Student: What are the two sequences?

Tutor: The target is a DUF2262 domain-containing protein from Aeoliella straminimaris, possibly just one domain of it: MCELNIAPMAGQPDEQLVEHARNFVGRLEEIDTASREAIAEELLETFNDVWREVGPPYTRERFVGKLQLTNLTWLYREDRPYAWYGTGKSDLFQGHEIEVHYNHDFSVYSVGLYG

The starting design is a 94-residue minibinder: GFSSSIAVSLVARYLGRKLGQSPEKIAEVIQALLRYEGSEESEVESVAEKLGLSDEAVEVIKEVAKLLREIGVSFKMRSSEIKALKEFLRERVQ

Student: Where do they meet?

Tutor: The binder's first helix lies against target Val50, Trp51 and His96. A binder strand pairs with the target's backbone around Leu113, and the fifth helix meets target Glu42, Thr46 and Asp49. All structures and outcomes here are computed, and no affinity is measured.

Student: What does p.Lys76His do in the binder's strand?

Tutor: It makes no appreciable difference in silico. A hydrogen bond replaces the salt bridge to target Glu99, and packing on target Tyr114 persists, so a positive charge seems optional. Lys76 stays.

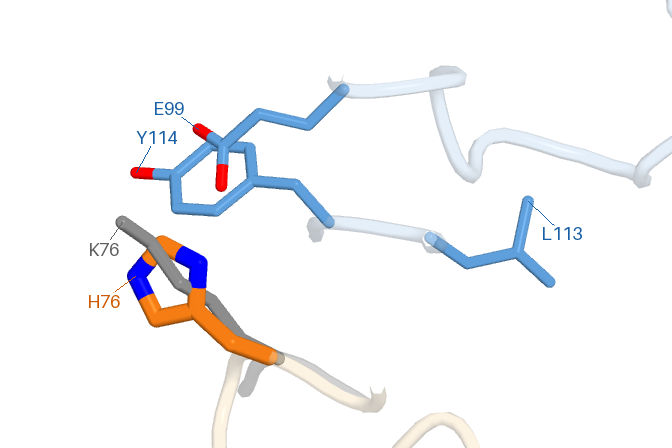
Close-up of p.Lys76His near target Glu99, Leu113 and Tyr114, with the old side chain gray, the new one orange and target residues blue. Here and below, any dashes link polar atoms that lie close in one sampled model; some don't hold up in repeat predictions, and the text doesn't count them.

Student: And p.Ser5Gln + p.Ile6Thr + p.Leu10Gly + p.Arg78Gln?

Tutor: That variant underperforms badly in silico, with no reliable docking. Binder Ser5 and Arg78 only graze the target, whereas Ile6 and Leu10 cover its hydrophobic side chains. Losing that cover is a plausible cause, though the edits cannot be separated.

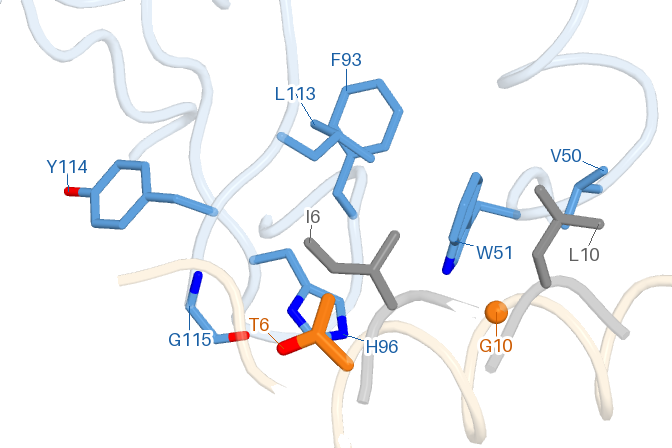
The p.Ile6Thr and p.Leu10Gly edits, overlaid on the earlier pose near target Val50, Trp51, His96 and Leu113.

Student: What about p.Arg13His, in the first helix?

Tutor: It is predicted to stabilize the complex and becomes the best design so far. Histidine keeps the packing on target Val50, Trp51 and Gln94, but gives up arginine's salt bridge to target Glu53 and hydrogen bond to Gln94. Perhaps a compact ring fits better than a long, flexible chain.

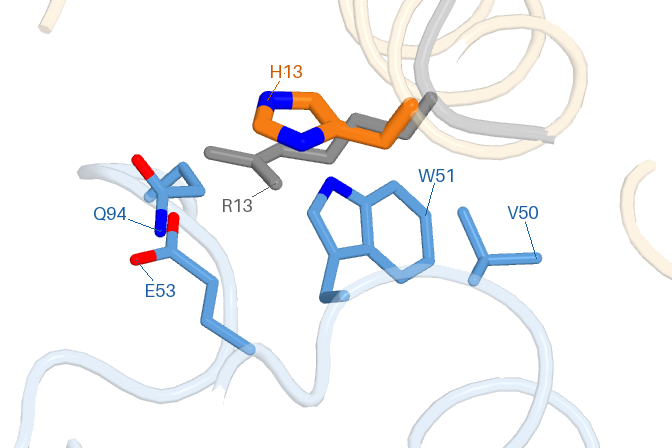
The p.Arg13His edit beside target Val50, Trp51, Glu53 and Gln94.

Student: How does p.Ser4Gly + p.Leu10Tyr + p.Phe75Asn + p.Lys76Ile fare?

Tutor: Far below the His13 design in silico, and without a dependable pose. Tyrosine may crowd target Val50 and Trp51, and isoleucine cannot form a salt bridge with target Glu99, but no single edit can be blamed.

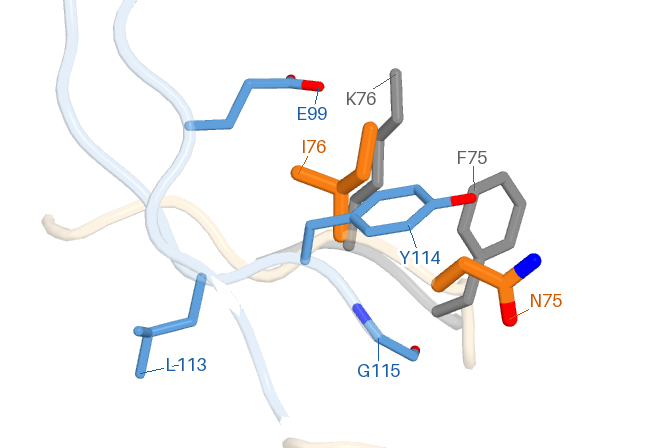
The p.Lys76Ile and p.Phe75Asn edits near target Glu99, Leu113, Tyr114 and Gly115.

Student: And p.Leu10Trp alone?

Tutor: It is predicted to destabilize the complex severely, leaving the binder's placement uncertain. Leucine nestles against target Val50 and Trp51, where an indole ring is probably too bulky.

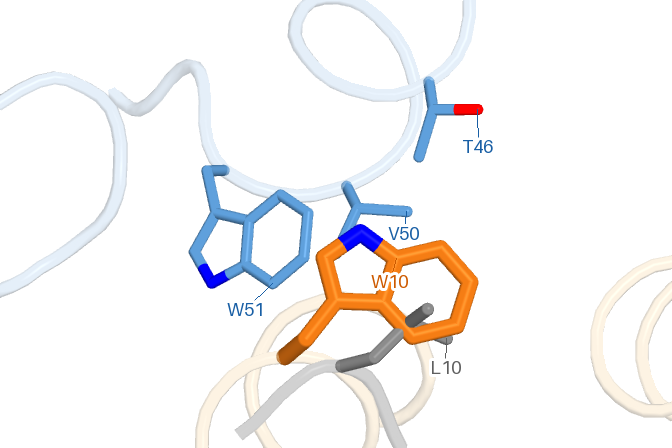
The p.Leu10Trp edit, superimposed on the earlier pose beside target Thr46, Val50 and Trp51.

Student: What happens with p.Ser4Asn, in the opening loop?

Tutor: The prediction is essentially unchanged, and Ser4 stays. Both residues hydrogen-bond to target His96 through their backbone, which may explain why the swap matters so little.

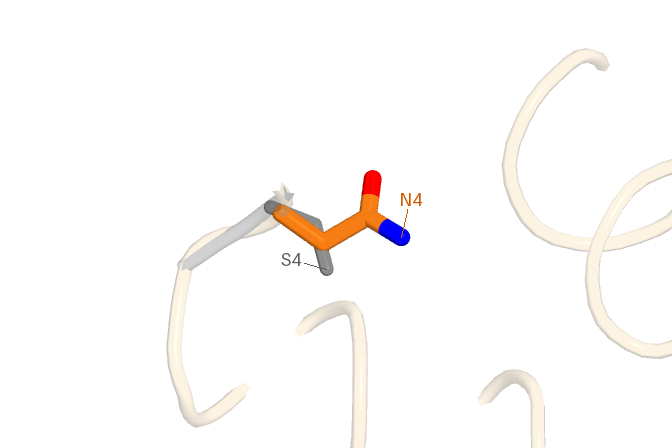
The p.Ser4Asn edit, with no target residue close enough to draw.

Student: How about p.Leu10Ile?

Tutor: It underperforms in silico. Isoleucine keeps target Trp51 but loses Val50, perhaps because it branches closer to the backbone. Binder Lys86 gains a salt bridge to target Glu45 but also leaves Val50, and the bond from binder Ser4 to target His96 disappears.

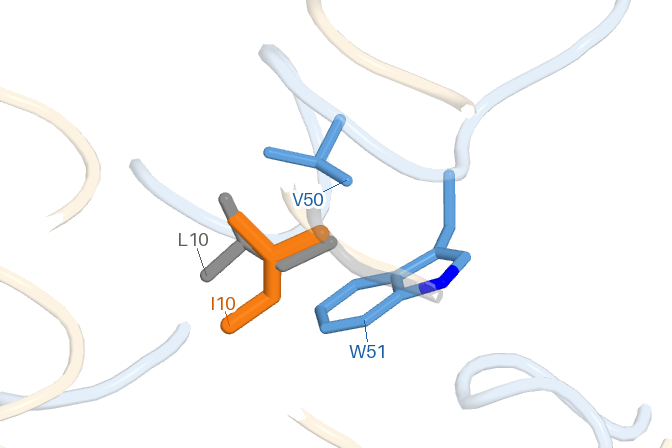
The p.Leu10Ile edit against target Val50 and Trp51.

Student: And p.Tyr14Val, a helical turn further along?

Tutor: A large destabilization is predicted. Valine still touches target Val50, as tyrosine does, but binder Ser4 loses target His96 and binder Ile82 loses target Thr46, while binder Arg90 gains a salt bridge to target Asp49. The larger ring may help seat the whole interface.

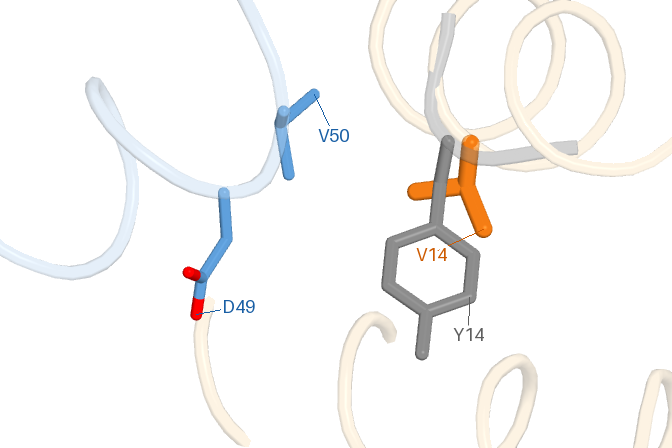
The p.Tyr14Val edit near target Asp49 and Val50.

Student: What does p.Ile6Leu do?

Tutor: It underperforms by a wide margin in silico. Leucine keeps target His96 and Leu113 but trades Tyr114 for Trp51, and binder Ser4 again loses its hydrogen bond. These side chains are isomers, so shape appears to matter here.

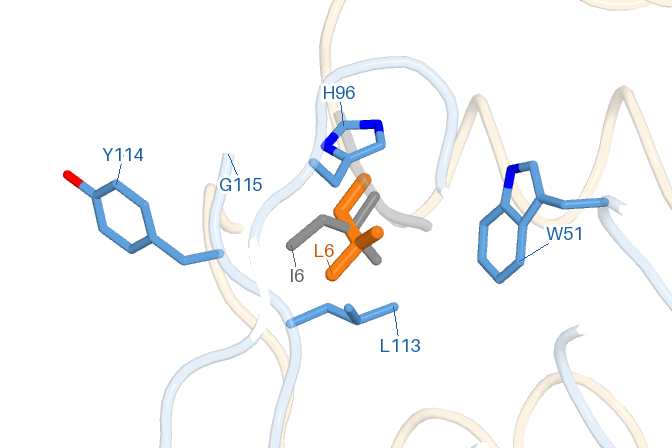
The p.Ile6Leu edit among target Trp51, His96, Leu113 and Tyr114.

Student: And p.Tyr14Lys?

Tutor: This is predicted to destabilize the complex greatly, and no trustworthy pose emerges. A flexible, charged chain is probably a poor substitute for a ring against nonpolar target Val50.

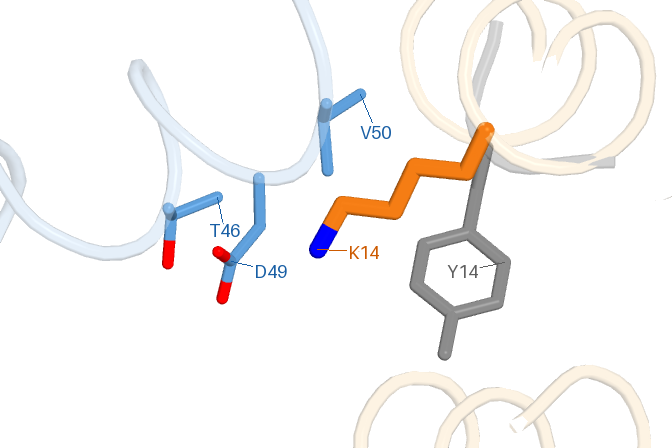
The p.Tyr14Lys edit, placed on the earlier pose near target Thr46, Asp49 and Val50.

Student: How does p.His13Gln compare?

Tutor: In silico, it underperforms. Glutamine and binder Ser9 both gain hydrogen bonds to target Gln94, but position 13 no longer packs on target Trp51, and binder Lys86 leaves target Thr46. The added bonds apparently do not repay the lost packing.

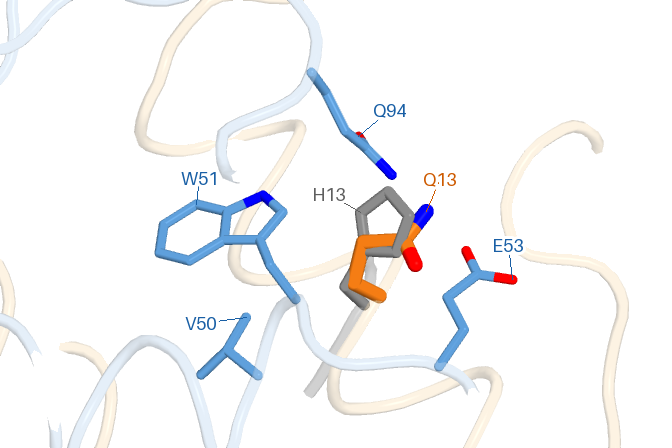
The p.His13Gln edit beside target Val50, Trp51, Glu53 and Gln94.

Student: What about p.Leu10Lys?

Tutor: It is predicted to be strongly destabilizing, with no reliable arrangement of the chains. Replacing the leucine that rests on target Val50 and Trp51 would likely bury a charge in a hydrophobic patch.

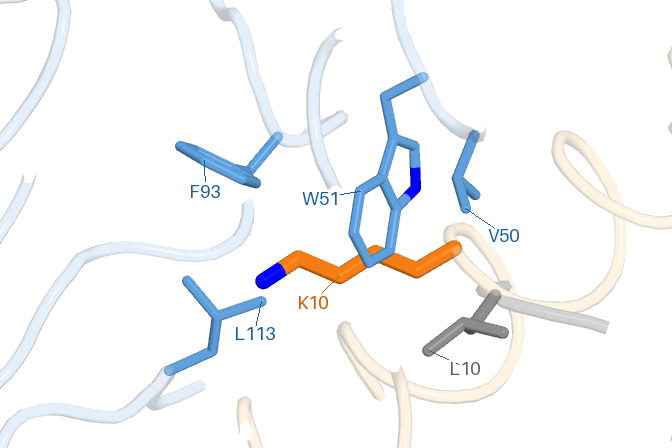
The p.Leu10Lys edit, overlaid on the earlier pose among target Val50, Trp51, Phe93 and Leu113.

Student: And p.Ser5Ile + p.Ile6Leu + p.Tyr14Val + p.Phe75His?

Tutor: The combination underperforms heavily in silico and does not dock convincingly. The edits at binder positions 6 and 14 are each very costly alone, so they could account for it without the other two.

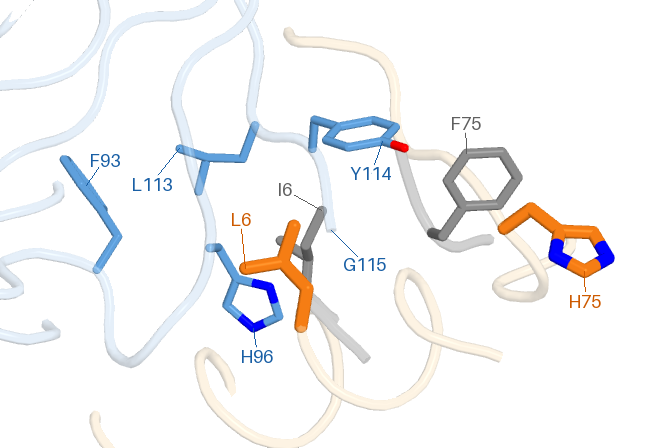
The p.Ile6Leu and p.Phe75His edits, superimposed on the earlier pose near target His96, Leu113, Tyr114 and Gly115.

Student: What comes of p.Ile6Trp?

Tutor: The complex is predicted to be much less stable, and its geometry is uncertain. Isoleucine fits among target His96, Leu113 and Tyr114, a space tryptophan probably overfills.

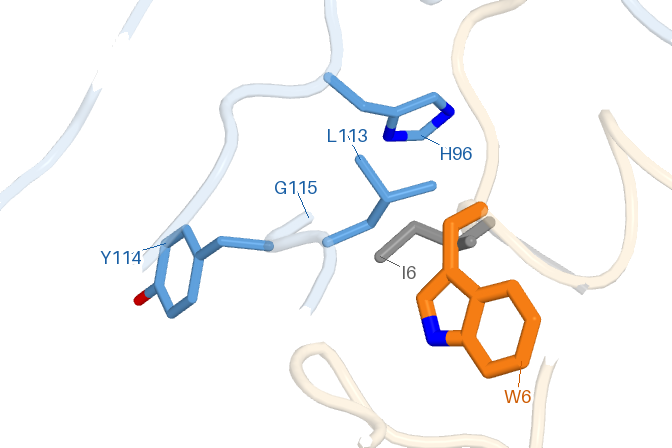
The p.Ile6Trp edit near target His96, Leu113, Tyr114 and Gly115.

Student: And p.Lys76Asp?

Tutor: Aspartate underperforms lysine in silico. Packing on target Tyr114 survives, but the salt bridge to target Glu99 gives way to two neighboring negative charges. Since histidine is tolerated, repulsion is the likelier problem.

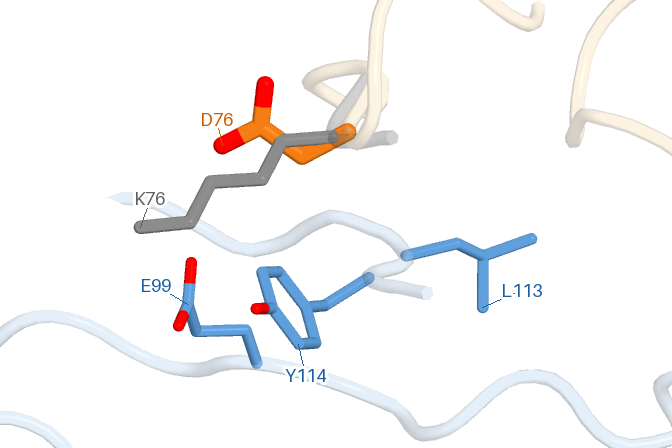
The p.Lys76Asp edit beside target Glu99, Leu113 and Tyr114.

Student: How does p.Phe2Pro + p.Ser4Lys + p.Phe75Tyr + p.Ser79Ala fare?

Tutor: It outperforms the His13 design in silico and is carried forward as the best design so far. Binder Pro2 packs on target Gly95, His96 and Gly115, where phenylalanine makes no lasting contact. Binder Lys4 and Tyr75 preserve their backbone bonds. Ala79 loses serine's side-chain hydrogen bonds to target Glu42 and Val111, but keeps the packing on the former and backbone pairing with the latter. Proline's new contacts may help, though no variant isolates them.

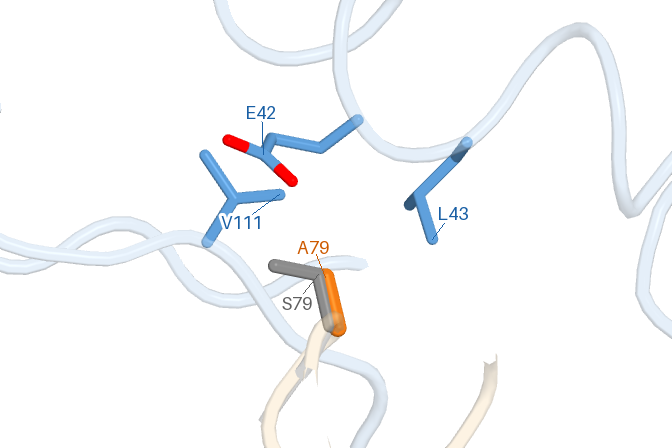
The p.Ser79Ala edit near target Glu42, Leu43 and Val111.

Student: What does p.His13Arg do on that background?

Tutor: The reversal is predicted to destabilize the complex. Arginine regains the salt bridge to target Glu53 and bonds to the backbone of target Val50 and Trp51, but no longer packs on Gln94. Binder Tyr14 also loses Val50. Again, packing seems to outweigh extra polar contacts.

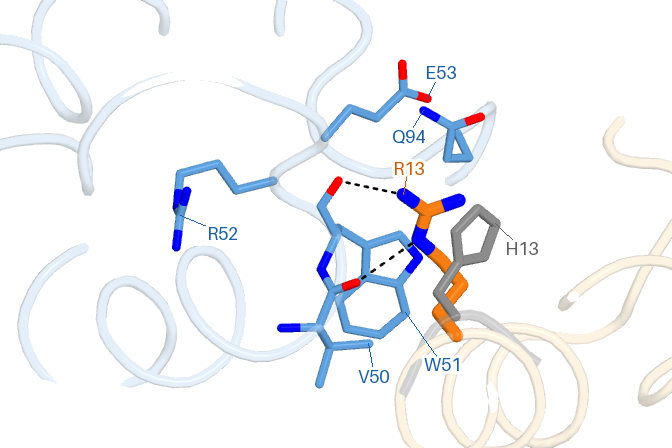
The p.His13Arg edit among target Val50, Trp51, Arg52, Glu53 and Gln94.

Student: And p.Arg17Gln + p.Tyr75Glu + p.Lys76Pro + p.Ile82Phe?

Tutor: It underperforms drastically in silico, with no credible pose. Proline could distort the binder's strand, phenylalanine could crowd target Leu113, and glutamine may miss the backbone of target Asp49 and Arg52, which arginine reaches. Their separate effects are unknown.

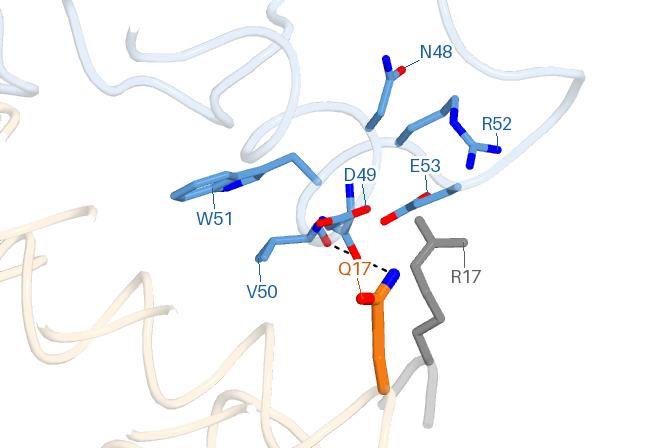
The p.Arg17Gln edit near target Asn48, Asp49, Arg52 and Glu53.

Student: What about p.Arg17Asp + p.Lys76Ile + p.Met77Leu + p.Ala79Met?

Tutor: A major destabilization is predicted, and the docking is unresolved. Aspartate brings negative charge near target Asp49, isoleucine forfeits the salt bridge to target Glu99, and methionine may crowd the backbone pairing at target Val111. Any of these could contribute.

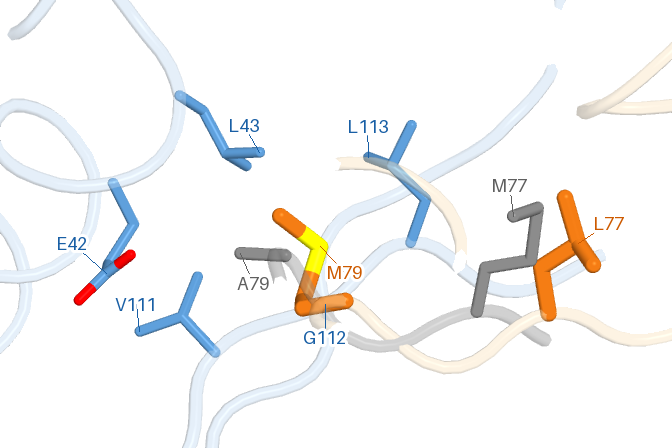
The p.Ala79Met and p.Met77Leu edits, placed on the earlier pose near target Glu42, Val111 and Leu113.

Student: Which design is best overall?

Tutor: The one carrying p.Phe2Pro + p.Ser4Lys + p.Arg13His + p.Phe75Tyr + p.Ser79Ala. It far outperforms the start in silico, and its interface is predicted with confidence: GPSKSIAVSLVAHYLGRKLGQSPEKIAEVIQALLRYEGSEESEVESVAEKLGLSDEAVEVIKEVAKLLREIGVSYKMRASEIKALKEFLRERVQ

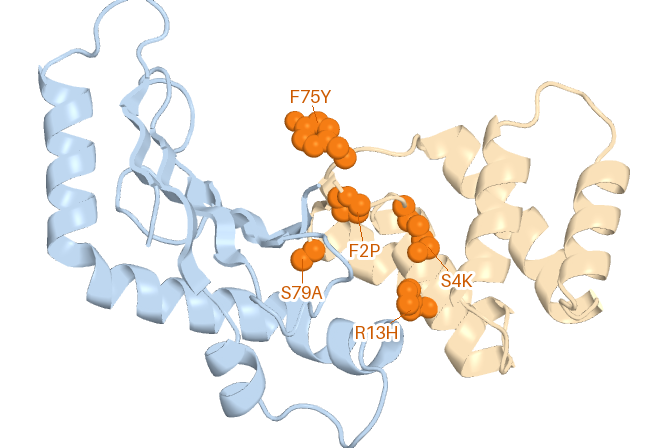
The whole final complex, with the target pale blue, the binder pale orange and side chains differing from the start as orange spheres.

Student: So what does this target want from a binder?

Tutor: The predictions favor closely fitted packing from the first helix: Ile6 against target His96, Leu113 and Tyr114, with Leu10, His13 and Tyr14 around target Val50 and Trp51. Histidine beats both arginine and glutamine at position 13.

The favored design also pairs the backbone of binder residues 75, 77 and 79 with target Gly115, Leu113 and Val111. Lysine or histidine suits position 76 beside target Glu99, while binder Lys83 and Lys86, never edited, meet target Glu42 and Asp49. Binder Pro2, Lys4, Tyr75 and Ala79 are supported only as a group.

The predictions argue against tryptophan or even an isomer swap at binder positions 6 and 10, lysine at 10 or 14, valine at 14, aspartate at 76, and trading snug packing for extra polar bonds.